Scientist: What surface does the binder cover on this target, a retrotransposon gag domain-containing protein from lamiids? The sequence may be just one domain of it.

Target: MGTIQNKLDGNSKLSMTYTKPYTQRIDNLKMPVGYQPQKFQQFDGKGNPKQHVAHFIETCNNAGTYGDHFVKQFVRSIKGNAFNWYTNLEASSIDSWGQLEQEFLNCFYSTRRTVSMIELTNSH

Starting binder, a 68-residue minibinder: SIENMTRAELIDYGYENLLPVKYEVYKKHKDPELIKMGDELRDILFDGDIEEIKKKMKKYIKKIEELQ

Colleague: It covers a helical stretch of the target bearing Arg76, Phe83 and Thr87, along with loops carrying Tyr18, Tyr22, Pro37 and Lys39. All the structures and outcomes here are computed, and none is measured.

Scientist: The first trial puts phenylalanine in place of Val21, in the binder's second helix. How does it do?

Colleague: It ranks worse than the starting design, which remains the running best. Valine packs against the target's Thr17, while the ring reaches Leu14, Met16 and Tyr18 instead. Touching more residues need not mean fitting better.

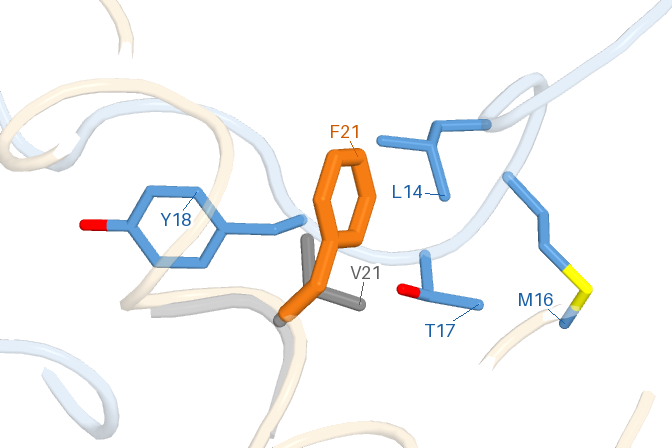
Phenylalanine in place of Val21 near target Leu14, Met16, Thr17 and Tyr18, with the old side chain gray, the new one orange and the target's residues blue. Dashes in these pictures mark polar contacts in a single prediction; the text goes by what most predictions agree on, which may be fewer bonds.

Scientist: What about asparagine in place of Tyr23, also in helix two, with phenylalanine in place of Ile61 in helix four?

Colleague: That ranks lower. Position 23 trades packing on the target's Phe83 and Asn84 for hydrogen bonds to Asn84 and Thr87, while position 61 stays on target Leu14. The binder shifts, and its Glu16 loses target Tyr22. Either edit could be responsible.

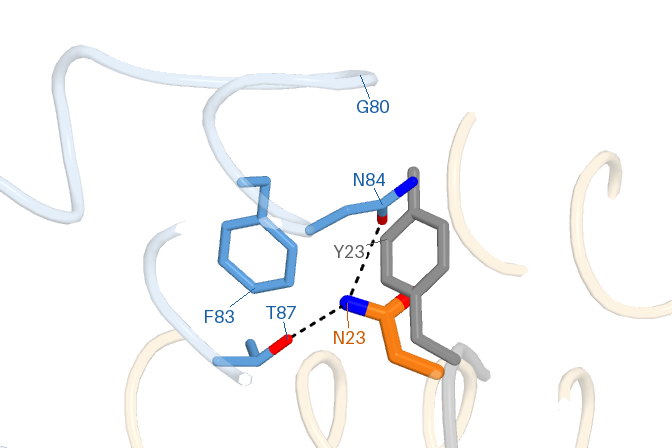
Asparagine in place of Tyr23, beside target Phe83, Asn84 and Thr87.

Scientist: And arginine in place of Tyr15 in helix one, with isoleucine in place of Pro20 in helix two?

Colleague: The pair scores far below the running best, with no reliable placement of the binder. Tyr15 lies against the target's Arg76, and Pro20 against Tyr18, Phe83 and Thr87. Charge repulsion or a disturbed helix could be the cause.

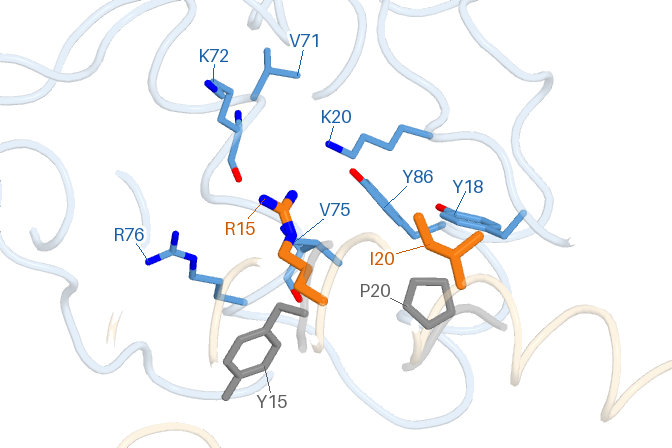
Arginine in place of Tyr15 and isoleucine in place of Pro20, overlaid on the earlier pose near target Tyr18, Arg76 and Tyr86.

Scientist: Suppose we take glutamine in place of Val21 and isoleucine in place of Glu24, in the loop just beyond.

Colleague: This ranks higher, and both edits carry forward. The old residues both rest on the target's Thr17. In a shifted pose, Gln21 only grazes target Ser15 and Tyr18, while Ile24 packs on Tyr18. A nonpolar side chain plausibly suits that ring, though neither edit is tested alone.

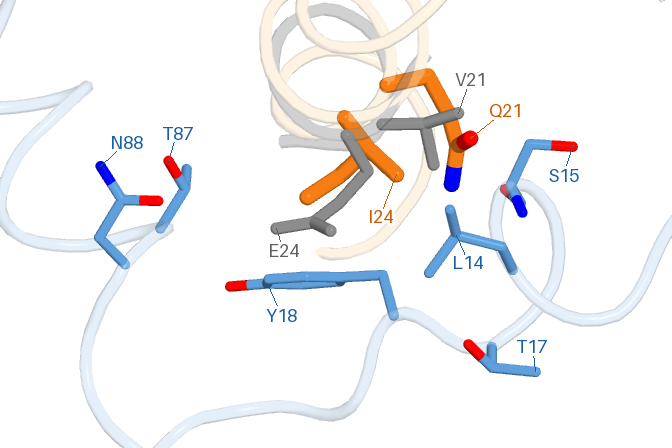
Glutamine in place of Val21 and isoleucine in place of Glu24, near target Ser15, Thr17 and Tyr18.

Scientist: How does aspartate in place of Tyr15 fare?

Colleague: It ranks better and becomes the running best. The contact moves from the target's Arg76 to Val75, and the binder's Glu16 gains packing on Val75 and a hydrogen bond to target Tyr86, although binder Arg42 loses target Gln42 and Lys79. The shorter side chain may let helix one settle more closely.

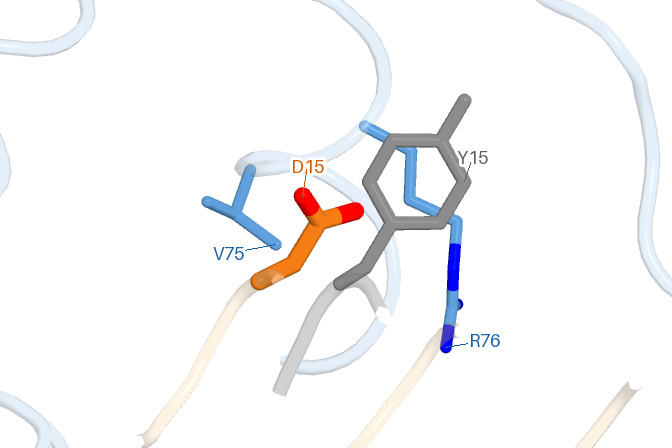
Aspartate in place of Tyr15, beside target Val75 and Arg76.

Scientist: Next is glutamine in place of Phe46, in the loop after helix three.

Colleague: It ranks far worse. The ring covers the target's Pro37, Gln38 and Lys39, whereas glutamine hydrogen-bonds to the backbone of Phe40 and Arg76, and the binder shifts. Here those bonds apparently fail to make up for the lost packing.

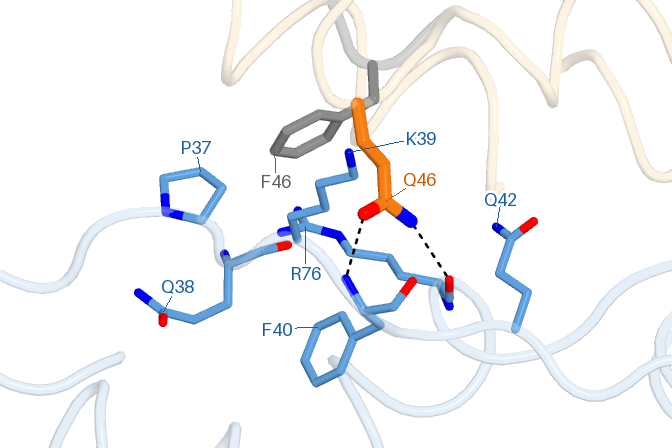
Glutamine in place of Phe46, among target Pro37, Gln38, Lys39, Phe40 and Arg76.

Scientist: What happens with leucine in place of the binder's Arg42, in helix three?

Colleague: The design ranks far lower and takes a different pose. Arginine hydrogen-bonds to the target's backbone at Val75 and Ile78 and packs on Phe83. Leucine's side chain cannot make such bonds and merely brushes target Gln42 and Arg76, suggesting that the arginine is an anchor.

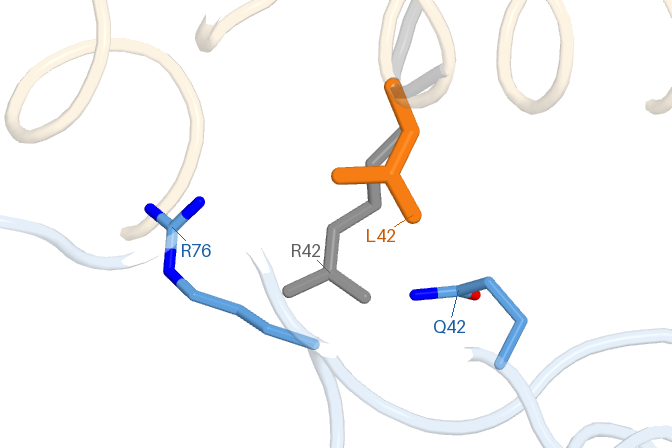
Leucine in place of Arg42 near target Gln42 and Arg76, with the old binder overlaid on the new pose.

Scientist: And tryptophan in place of Asp12, in helix one?

Colleague: That scores below the running best. Aspartate only just reaches the target's Arg76, while tryptophan packs on Met1, Ile4 and Lys72. Helix one gains other contacts near the target's N-terminus, but binder Asp15 loses Val75 and Glu16 loses its bond to Tyr86, probably a poor trade.

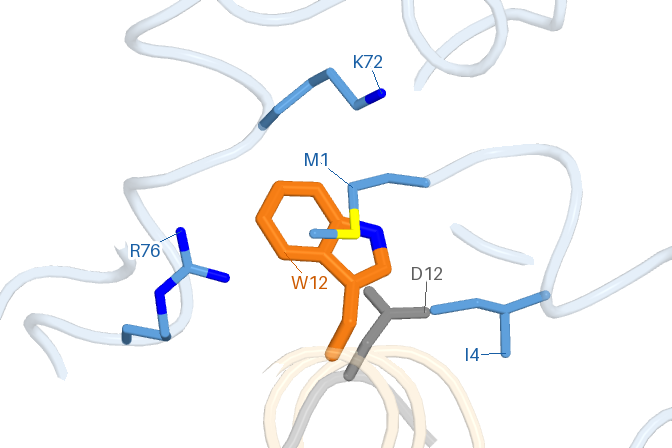
Tryptophan in place of Asp12, near target Met1, Ile4, Lys72 and Arg76.

Scientist: Take phenylalanine in place of Lys22 in helix two, together with alanine in place of Phe46.

Colleague: Together they rank far worse. Lys22 packs on the target's Phe83 and Phe46 on the Pro37 loop, but neither replacement holds a lasting contact. The pose shifts, and binder Glu16 loses its bond to target Tyr22. The blame can't be divided between the edits.

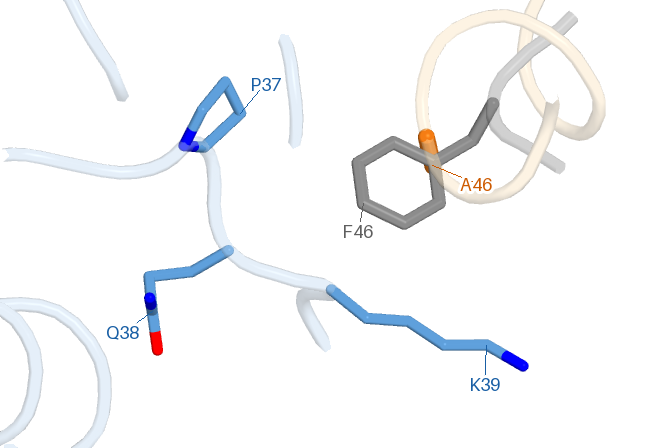
Alanine in place of Phe46, beside target Pro37, Gln38 and Lys39.

Scientist: In helix one, how about leucine in place of Ile11 and serine in place of Glu16?

Colleague: The variant ranks lower, in a shifted pose. Leu11 keeps the target's Arg76 and adds Pro37. Glutamate packs among target Lys20, Tyr22, Val75 and Tyr86 and hydrogen-bonds to both tyrosines, but serine only skims that area. Its short reach is the likelier problem.

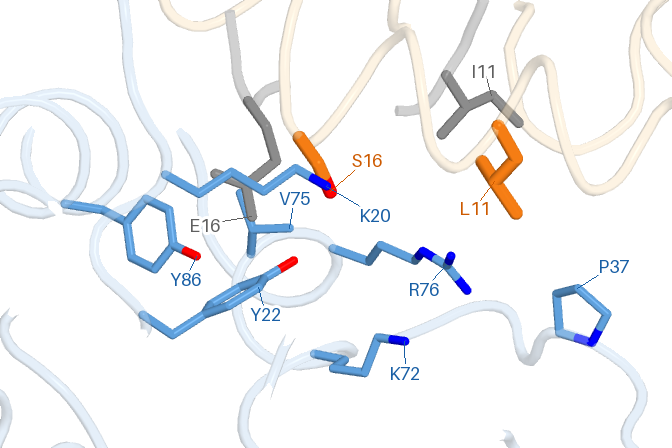
Serine in place of Glu16 and leucine in place of Ile11, near target Tyr22, Pro37, Arg76 and Tyr86.

Scientist: What of arginine in place of Tyr13 in helix one, with lysine in place of Ile64 in helix four?

Colleague: This scores far below the running best, and no dependable pose emerges. Ile64 packs on the target's Leu14, which Tyr13 lightly touches. Positive charges may suit that nonpolar spot poorly, or may unsettle the binder's own fold.

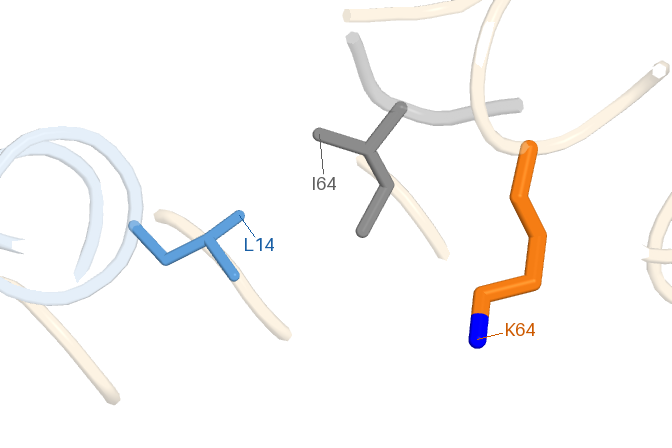
Lysine in place of Ile64, overlaid on the earlier pose beside target Leu14.

Scientist: And arginine in place of Tyr23, with aspartate in place of Glu65 in helix four?

Colleague: It ranks far lower, with the binder's position uncertain. Glu65 has no stable contact with the target, so suspicion falls on removing the ring that lies against target Phe83 and Asn84.

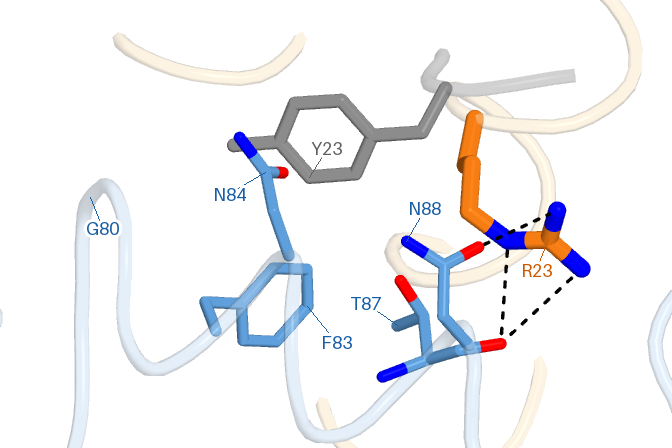
Arginine in place of Tyr23, near target Phe83, Asn84 and Thr87.

Scientist: Now glutamate in place of Ala8 in helix one, and tyrosine in place of Phe46?

Colleague: That scores above the running best and replaces it. Alanine has no steady partner, but Glu8 packs on the target's Pro37 and forms a salt bridge with Arg76. The ring at 46 moves from the Pro37 loop onto Arg76 too. An acid and an aromatic face both suit arginine, so either edit may help.

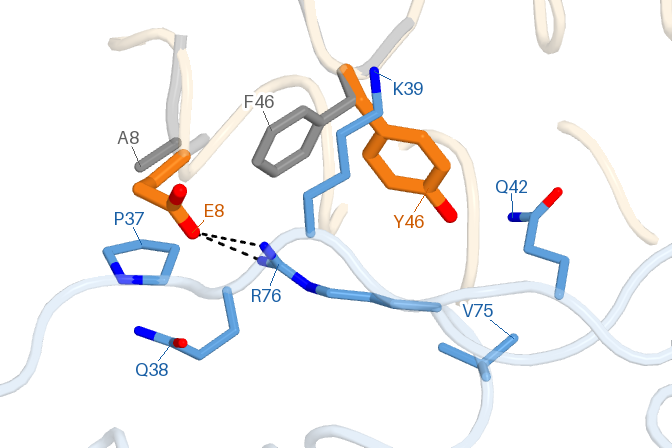
Tyrosine in place of Phe46 and glutamate in place of Ala8, around target Pro37, Lys39 and Arg76.

Scientist: What about tyrosine in place of Asp15, with leucine in place of Lys58 in helix four?

Colleague: It ranks worse. Position 58 stays off the interface. Tyrosine adds the target's Arg76 and Phe83 to the Val75 contact, but binder Arg42 loses both backbone hydrogen bonds and Glu16 stops packing on target Tyr86. The ring may crowd its neighbors.

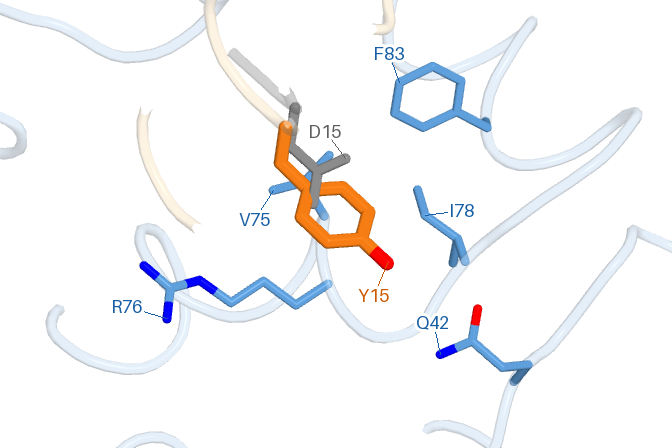
Tyrosine in place of Asp15, near target Val75, Arg76 and Phe83.

Scientist: How do histidine in place of Asn17, in the loop after helix one, and glutamine in place of Tyr23 do?

Colleague: They rank far worse. His17 gives up a faint contact with the target's Tyr18. Gln23 hydrogen-bonds to target Asn84 but loses the packing on Phe83, Asn84 and Thr87, and binder Glu16 loses its bonds to both tyrosines. Every replacement of Tyr23 so far ranks lower, though always with a second edit.

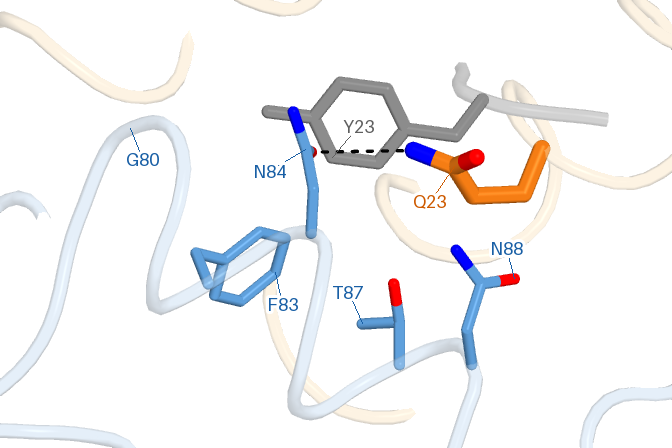
Glutamine in place of Tyr23, beside target Phe83, Asn84 and Thr87.

Scientist: And tyrosine in place of Asp15, this time with valine in place of Ile53 in helix four?

Colleague: This ranks far lower. Tyrosine packs on the target's Val75 and Arg76, and binder Arg42 again loses its backbone bonds, which points to the ring. Position 53 stays clear of the target, so the contacts don't explain the steeper drop.

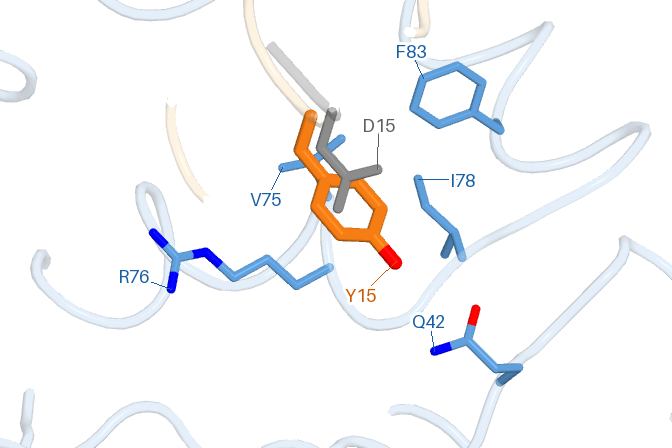
Tyrosine in place of Asp15, beside target Val75, Arg76 and Ile78.

Scientist: Consider glutamine in place of Glu8 and asparagine in place of Glu16.

Colleague: The result scores far below the running best. Neutral Gln8 loses the salt bridge to the target's Arg76 and only grazes Tyr35 and Pro37. The shorter Asn16 keeps target Lys20 but loses Tyr22 and Tyr86. Either loss could matter.

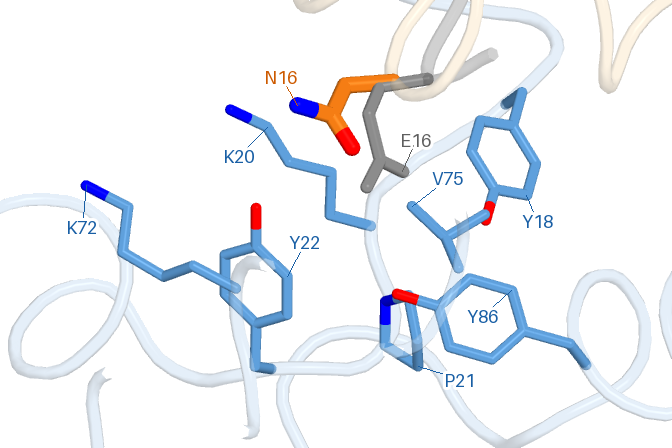
Asparagine in place of Glu16, near target Lys20, Tyr22 and Tyr86.

Scientist: What about isoleucine in place of Leu19 in helix two, with glutamine in place of Tyr46?

Colleague: It ranks about the same, and the running best stands. Position 19 still packs on the target's Phe83. Gln46 swaps packing on target Arg76 for a bond to its backbone, while binder Glu16 loses its bond to Tyr22. Glutamine is tolerated here, unlike before, perhaps because Glu8 now holds Pro37 and Arg76.

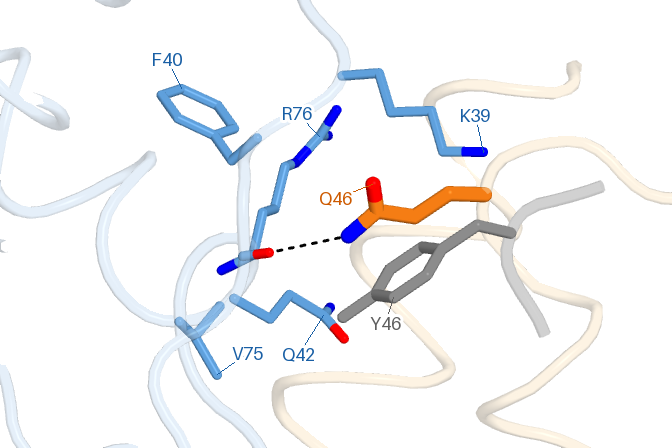
Glutamine in place of Tyr46, near target Lys39, Phe40 and Arg76.

Scientist: Which design is best overall?

Colleague: The one carrying Glu8, Asp15, Gln21, Ile24 and Tyr46. It ranks far better than the start, and its interface is predicted with confidence.

Final binder: SIENMTREELIDYGDENLLPQKYIVYKKHKDPELIKMGDELRDILYDGDIEEIKKKMKKYIKKIEELQ

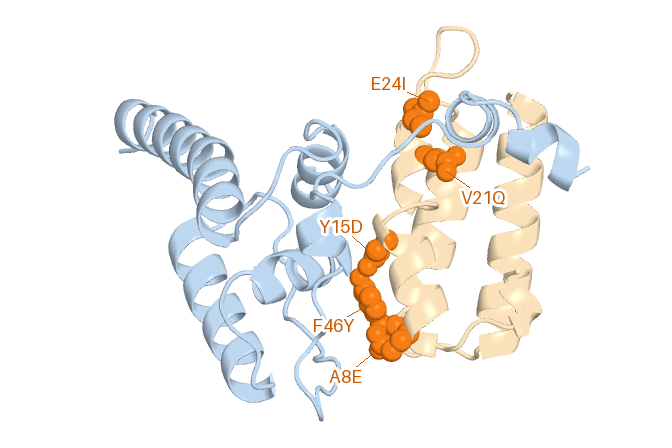
The whole final complex, with the target pale blue, the binder pale orange and side chains that differ from the start as orange spheres.

Scientist: So what does this target want from a binder?

Colleague: The predictions favor acids facing its positive charges, with binder Glu8 and Asp12 on target Arg76 and binder Asp47 on target Lys39. They favor small Asp15 against target Val75, long Glu16 reaching target Tyr22 and Tyr86, and Arg42 bonding to the target's backbone. The binder's Leu19, Pro20, Lys22 and Tyr23 cover the target's Phe83, apparently best with a ring at 23. A ring at 46 is the safer choice, though glutamine can serve in some settings.

They disfavor bulky rings at binder positions 12, 15 and 21, and leucine at 42. With less certainty, because those edits come in pairs, they also disfavor shortening Glu16, replacing Tyr23 and putting positive charges beside the target's Leu14.